# Editing a nanobody against an arabinose operon regulator

Let's begin with a tyrosine. It sits on a helix of our target, the arabinose operon regulatory protein from Mycoplasmatota, and all three binding loops of the starting nanobody met at its ring.

Here is the target, possibly a single domain: MNIKSHTNKTEQIIQNAVKYINSNYSDLNVSLESVSDYLNISVSYLSMLFSKNQKISFNKYLVKVRMEKAKELLKFTKDKVINISRLVGYNEVYYFSHSFKKYTGVSPKEFRANV

And here is the starting nanobody: QVQLQESGGGLVAAGGSLRLSCAASGNISRIVAVGWYRQAPGKERELVASIFSNGSTDYADSVKGRFTISRDNAKNTVYLAMASLKPEDTAVYYCAAMVPKSDDPDDFDGGEYNYWGQGTQVTVSS

Folding the sequences together gives this model.
């Protein structure tokens, strides 16, 4: 096994993880576990590789993707917050709103009122 | 309307474990989240862990990997399993419940904990 072959495999794993998240963030079942199963690697290995290569944790990246999409939907649509939460991969609107406020500093209602 | 009763605090050696319990009673159907806060002497109260009605959890960075929040719906009880305890974890631990002020989720302000237990002391000795 040479260094170039090993490096290409780890880069491919992370590229596939990022692609999977960006394409599937709306699925509430996306998690470190489901992506590691998809990639056929251990949870701990994926977690370590993701943090090293992306410089943020898997969970922070997933939240970022979901919350940036939620901001877009709040700005450009009139959808109810419960529908937006489902569209971005949350199954409980109060948890979504809590997470949105943690991410942006304001509630979904406040965000929409100020855009 | 909502009453919360903590139990399970006490004295434990560093590296040890404790499990706190928070039993909820009263008008509990509108609780959307339960959280554990802690307050050390001279410090602000800080949220340690929370669990939402859908089972989603959130943790303070200082306790990630050591503390686990869980729920038993049959007993209306939320637990905080604390492992690898450190002297820095010494505090009064409070259970708190989040009940939305409005039935309309569009009016939800991201939530505040508006019902509180009396607290239970956790002391971790070196």
């Amino acid at each position: 096994m040479n260094i170039k072959s090993h490096t290409n495999k780890t880069e491919q794993i992370i590229q596939n993880a990022v692609k999977y998240i960006n394409s599937n963030y709306s699925d509430l079942n996306v998690s470190l576990e489901s992506v590691s199963d998809y990639l056929n690697i251990s949870v701990s290995y994926l977690s370590m590789l993701f943090s090293k290569n992306q410089k943020i944790s898997f969970n922070k990246y997933l939240v970022k993707v979901r919350m940036e999409k939620a901001k877009e939907l709040l700005k450009f649509t009139k959808d109810k917050v419960i529908n937006i939460s489902r569209l971005v991969g949350y199954n409980e609107v109060y948890y979504f709103s809590h997470s949105f406020k943690k991410y942006t500093g304001v509630s979904p209602k406040e965000f929409r009122a100020n855009v | 309307q909502v009453q919360l009763q903590e139990s399970g605090g006490g004295l434990v050696a560093a590296g040890g474990s404790l499990r706190l319990s928070c039993a909820a009673s009263g008008n509990i159907s509108r609780i959307v989240a339960v959280g554990w806060y802690r307050q050390a002497p001279g410090k602000e109260r800080e949220l340690v862990a929370s669990i939402f009605s859908n089972g989603s959890t959130d943790y303070a960075d200082s306790v990630k990997g050591r503390f686990t929040i869980s729920r038993d719906n049959a007993k209306n009880t939320v637990y905080l399993a604390m492992a690898s305890l450190k002297p820095e974890d010494t505090a009064v631990y409070y259970c708190a419940a989040m009940v939305p002020k409005s039935d309309d989720p569009d009016d939800f302000d991201g939530g505040e904990y508006n019902y509180w237990g009396q607290g239970t002391q956790v002391t971790v000795s070196s």

Numbering is sequential along each chain, with no antibody scheme. The tyrosine is the target's Y94, and its neighbours include Y95, H98, the acidic E92 and several lysines. Every structure and every effect on binding here was computed by a model, and none was measured. A script chose the edits, building each variant on the best design so far, the current lead.

## 1. S56N

We start in CDR2, where S56 rested against the target's Y95. Replacing it with asparagine was predicted to be neutral. The new side chain leaned on the same ring and found no new partner, so the starting design remained the lead.

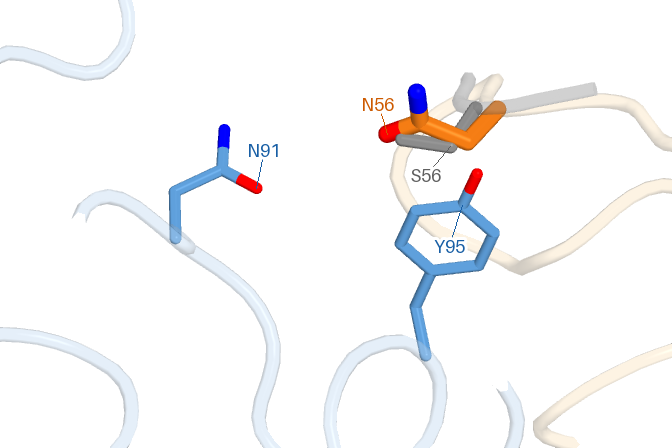
S56N beside the target's N91 and Y95, with the old side chain in gray, the new one in orange and target residues in blue. Dashes in these pictures mark polar contacts in a single prediction; a bond that most other predictions lack is treated as absent in the text.

## 2. N54D

Nearby, N54 hydrogen-bonded to the target's N91 and touched E92. With aspartate there, computed binding hardly moved, and the lead stood. That may surprise you, since the hydrogen bond disappeared and a negative charge now sat beside E92. Perhaps water screened the repulsion.

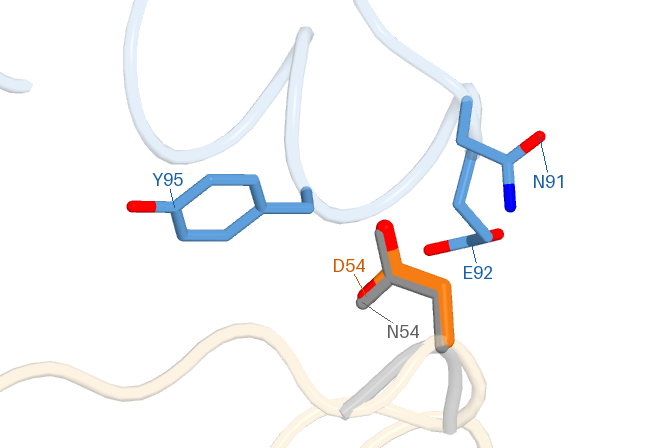
N54D with the target's N91, E92 and Y95.

## 3. F52R, S56A, P105V

In CDR2, F52 lay against the target's Y94, Y95 and H98, and S56 against Y95. P105, in CDR3, touched V93 and Y94. Changing all three was predicted to be strongly deleterious, and the model could not place the nanobody reliably. Putting a charge among those rings is my first suspect, but the edits were not separated.

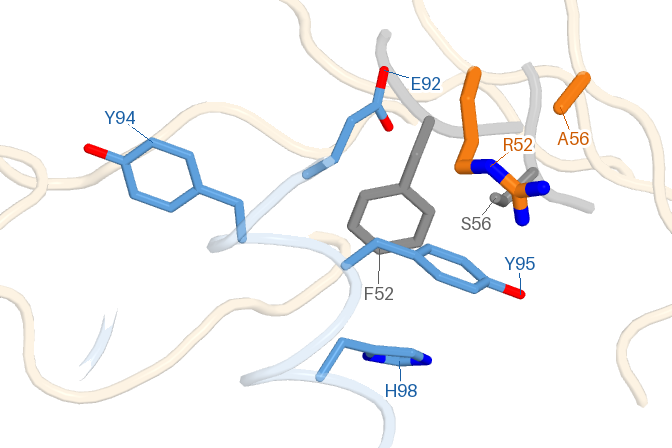
F52R and S56A with the target's E92, Y94, Y95 and H98.

## 4. F108V

Now to F108 in CDR3, which contacted the target's Y94 and S97. When it became valine, computed binding went up, and this variant became the lead.

V108 settled against V93 and Y94. Elsewhere, the binder's M98 reached Y94 and D58 pressed against H98, while a few contacts, including D109's backbone hydrogen bond to the target's K101, were lost. A compact hydrophobic side chain probably fitted this stretch of helix better than a large ring.

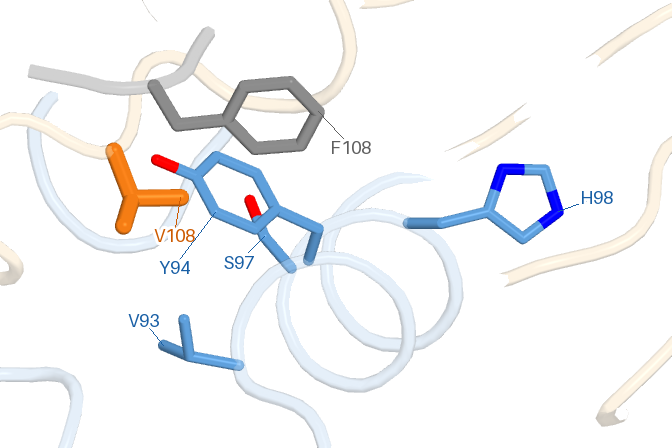
F108V with the target's V93, Y94, S97 and H98.

## 5. N54Y

Back at N54, still bonded to the target's N91 and touching E92, the next edit was tyrosine. It was predicted to be neutral and was not kept. Y54 covered both residues, and the backbone at positions 53 and 54 hydrogen-bonded to E92. The binder's M98 left Y94, however, so gains and losses may have cancelled.

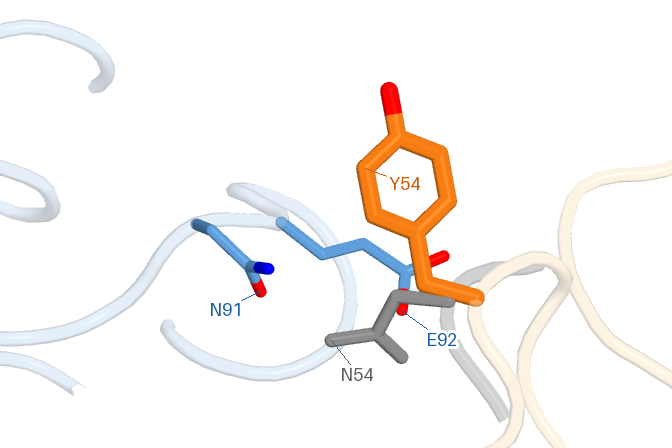
N54Y with the target's N91 and E92.

## 6. D58E, Y59T, D106E

D58, in CDR2, hydrogen-bonded to the target's H98 and formed a salt bridge with K102, which Y59 only grazed. D106, in CDR3, touched K80 and bonded to the backbone of V81. With these three edited, computed binding went down, and the lead stayed.

Both glutamates preserved those bonds, while T59 made no lasting contact. But F52 and M98 came off the target's Y94, and V108 off V93. The longer acids may have held their partners at the expense of central packing.

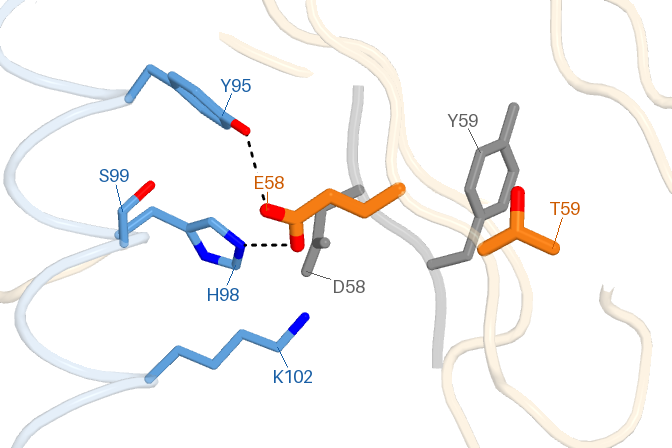
D58E and Y59T with the target's Y95, H98, S99 and K102.

## 7. S50P, N54Y, K101Q

Here N54Y returned, beside the target's N91 and E92. With it came edits to S50 in CDR2, which brushed H98, and the binder's K101 in CDR3, which had no regular partner. The combination was predicted to be beneficial, and all three were carried forward.

P50 met H98, Y54 covered N91 and E92, and Q101 stayed clear of the target. E92 also gained contact with F52 and hydrogen bonds from the CDR2 backbone. Since N54Y alone had been neutral on the same lead, the gain apparently needed at least one companion. Proline may have shaped the loop, or losing a positive charge may have suited a lysine-rich site.

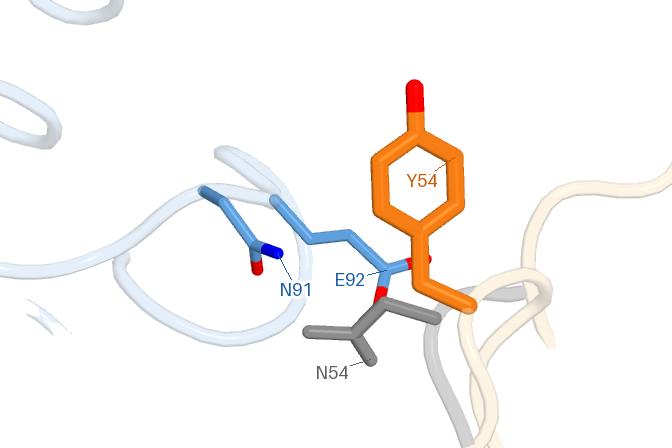
N54Y with the target's N91 and E92.

## 8. V34I, S56N, E112Q

S56, still against the target's Y95, again became asparagine. V34 in CDR1 and E112 in CDR3, neither in sustained contact with the target, changed with it. Computed binding went up, making this the current lead.

N56 now hydrogen-bonded to N91 and E92 while staying on Y95. I34 and Q112 remained outside the interface, and D106 traded a salt bridge with K80 for a hold on V81. The edited CDR2 may have positioned asparagine better than before, though the other two edits could have contributed indirectly.

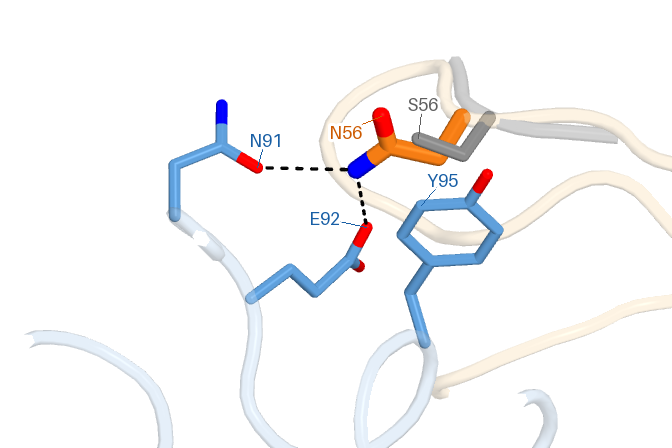
S56N with the target's N91, E92 and Y95.

## 9. Y54V, V108I, D109E

In the current lead, Y54 covered the target's N91 and E92. V108 nestled among V81, V93, Y94 and S97, its backbone bonded to S97, and D109 paired with the target's K101. Editing all three sent computed binding sharply down.

V54 lost N91, and S53 lost its bonds to E92. I108 retained only V93 and Y94, while E109 switched to the target's K109. Both loops seem to have loosened, so no single edit can take the blame.

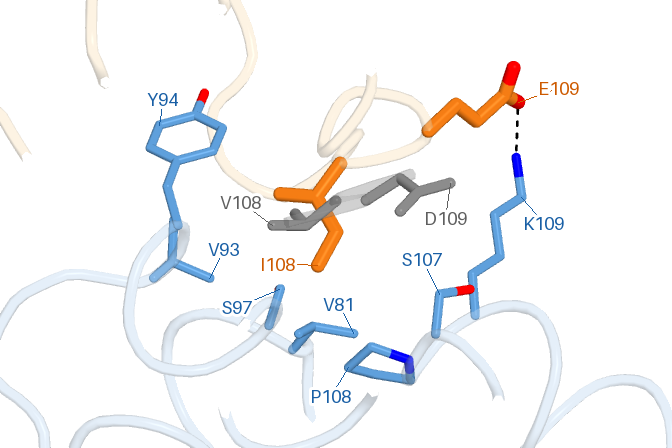
V108I and D109E with the target's V81, V93, Y94, S97, S107, P108 and K109.

## 10. Y54H, Y59E, G111E

This variant changed Y54, over the target's N91 and E92, along with Y59 and CDR3's G111, which skimmed the target's K102 and K101 respectively. It was predicted to be deleterious.

E111 did form a salt bridge with that K101, and D106 gained one with R112. Yet H54 no longer reached N91, E59 found no partner, and N56 lost its bond to E92. The added ion pairs apparently did not compensate.

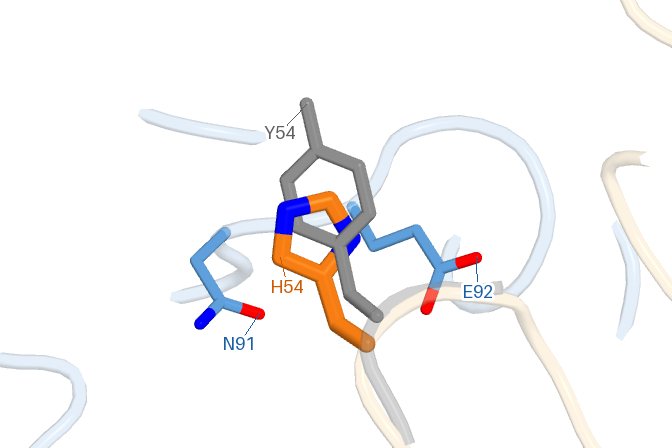
Y54H with the target's N91 and E92.

## 11. F52L, Y54W, P100L

F52 spanned the target's E92, Y94, Y95 and H98, Y54 lay on N91 and E92, and CDR3's P100 touched Y94. With all three replaced, computed binding fell steeply, and no trustworthy pose emerged. Leucine may be a poor substitute for a flat ring at 52 or a rigid proline at 100, but there were no contacts to check that against.

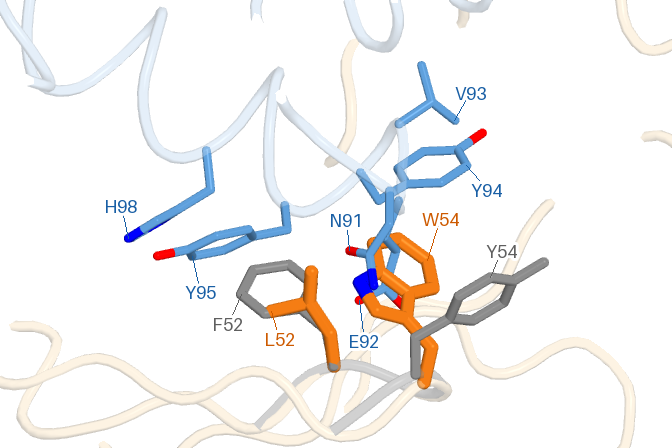
Y54W and F52L, laid onto the lead's pose, with the target's N91, E92, V93, Y94, Y95 and H98.

## 12. S53G, D106S, D107Q

S53, in CDR2, held the target's E92 through both side chain and backbone. In CDR3, D106 bonded to V81's backbone and D107 paired with K109. The prediction for these edits was deleterious.

G53 kept only the backbone bond, S106 moved to K80, and Q107 scarcely reached K109. V108 also lost its bond to S97. Removing these polar anchors probably left the loops less well secured.

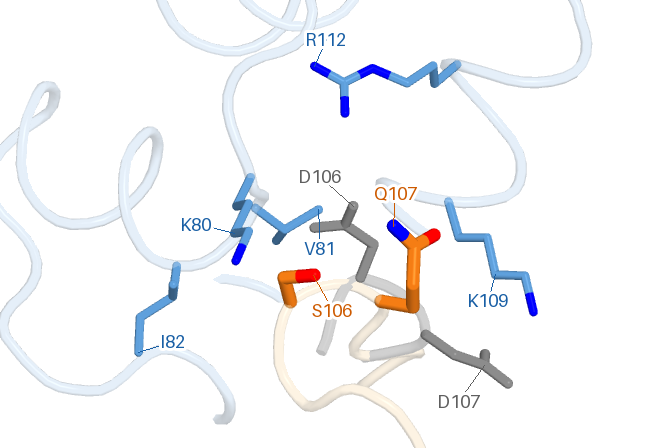
D106S and D107Q with the target's K80, V81, I82, K109 and R112.

## 13. Y54H, Y59N, G111L

Again the edits fell on Y54, beside the target's N91 and E92, and on Y59 and G111, at the fringes of its K102 and K101. Computed binding dropped a long way.

H54 hydrogen-bonded to E92 but left N91, and N59 had no stable contact. L111 reached Y94, while M98 lost that ring and V108 its bond to S97. Leucine may have crowded CDR3. Variant 10 shared H54, so the larger drop points to position 59 or 111.

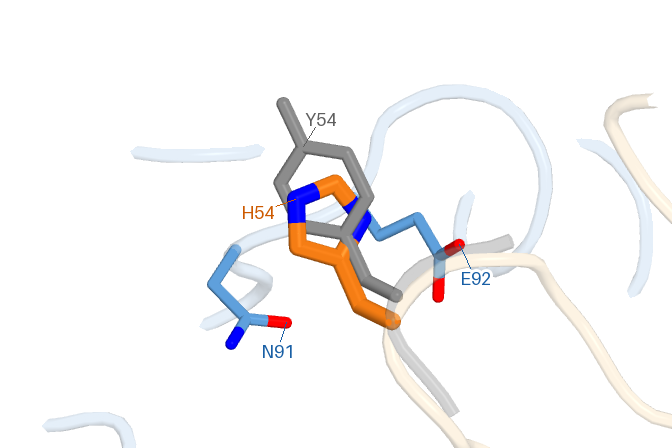
Y54H with the target's N91 and E92.

## 14. Y54R

What about arginine alone in place of Y54, next to the target's N91 and E92? Computed binding was essentially unchanged, and the lead kept its tyrosine. R54 gave up N91 and formed no salt bridge, but it still touched E92 and bonded to it through the backbone. Side-chain identity seemed to matter little here.

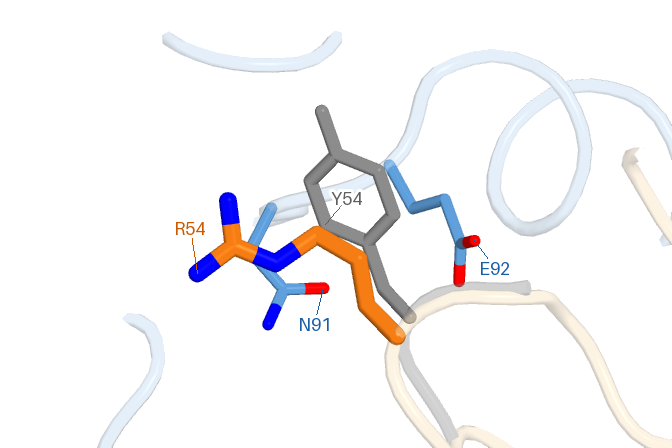
Y54R with the target's N91 and E92.

## 15. G55S, D58N, Y59A

These edits all lay in CDR2. G55 and Y59 lightly touched the target's E92 and K102, while D58 engaged H98 and K102. The variant was predicted to be severely deleterious, and its placement was uncertain. Asparagine cannot form D58's salt bridge, and serine may have strained a turn that favored glycine, but both explanations are conjecture.

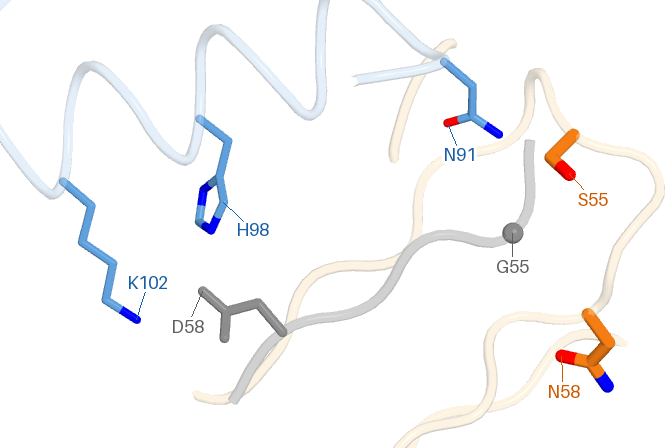
D58N and G55S, laid onto the lead's pose, with the target's N91, H98 and K102.

## 16. D106V, D109I, G110E

In CDR3, D106 held the target's V81, D109 paired with its K101, and G110 made a backbone bond to S97. With these edits, computed binding went down.

The pose shifted, taking V106 to the target's K109 and I109 to Y94. The binder's E110 bonded to S107 but approached the target's own E110. V108 lost V81, V93 and its bond to S97, suggesting that its fit depended on the surrounding loop.

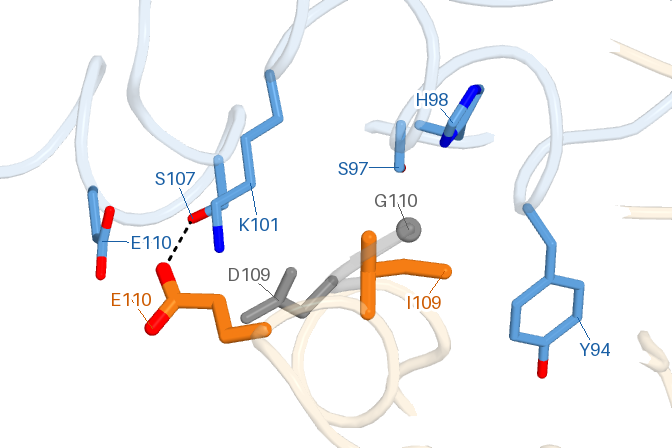
D109I and G110E with the target's Y94, S97, H98, K101, S107 and E110.

## 17. D58W

This time D58, with its hydrogen bond to the target's H98 and salt bridge to K102, changed on its own. Tryptophan was predicted to be deleterious. It lay against both residues but made neither bond, and a new salt bridge from the binder's D61 to the target's K60 did not make up the difference. This spot seems to reward polar pairing over bulk.

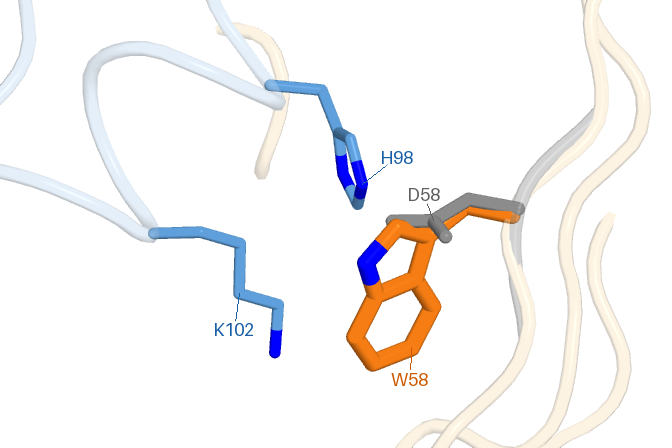
D58W with the target's H98 and K102.

## 18. D106Q, D107E, D109E

Three CDR3 aspartates, which held the target's V81, K109 and K101 respectively, each gave way to a longer side chain. Computed binding went down.

Q106 moved to K80 and I82, E107 lost its hold on the target, and E109 took over the target's K109. V108 came away from S97. Two of the three charges were preserved, so reach probably mattered as well as charge.

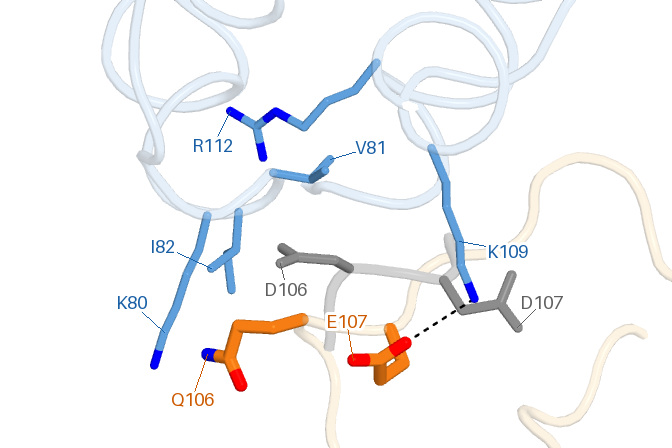
D106Q and D107E with the target's K80, V81, I82, K109 and R112.

## What this target wants

The best design was variant 8, carrying V34I, S50P, N54Y, S56N, K101Q, V108 in place of phenylalanine, and E112Q. Its computed binding was far above the start's, with a confidently modelled interface.

Its sequence is: QVQLQESGGGLVAAGGSLRLSCAASGNISRIVAIGWYRQAPGKERELVAPIFSYGNTDYADSVKGRFTISRDNAKNTVYLAMASLKPEDTAVYYCAAMVPQSDDPDDVDGGQYNYWGQGTQVTVSS

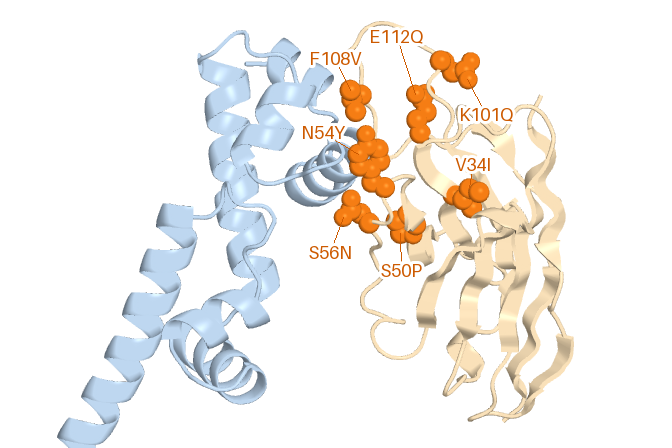
The final complex, with the target in pale blue, the binder in pale orange and side chains that differ from the start as orange spheres.

So we return to the target's Y94. The predictions favor surrounding it with the binder's hydrophobic V32, F52, M98, P100 and V108. At 108 they favor a compact valine, the only edit predicted to be beneficial alone. At 52 they favor keeping the aromatic ring, although it was only ever replaced alongside other edits.

Around that centre, they favor short polar side chains. These are S53 and N56 for the target's E92 and N91, D58 for H98 and K102, and aspartates at 106, 107 and 109 for the target's V81 backbone, K109 and K101. Position 54 appears permissive, with aspartate, tyrosine and arginine each neutral as single edits.

The predictions argue against tryptophan at 58. More tentatively, since those edits came in groups, they argue against lengthening or neutralizing the aspartates, replacing the glycines at 55, 110 and 111, or adding outer contacts at the cost of the fit around Y94.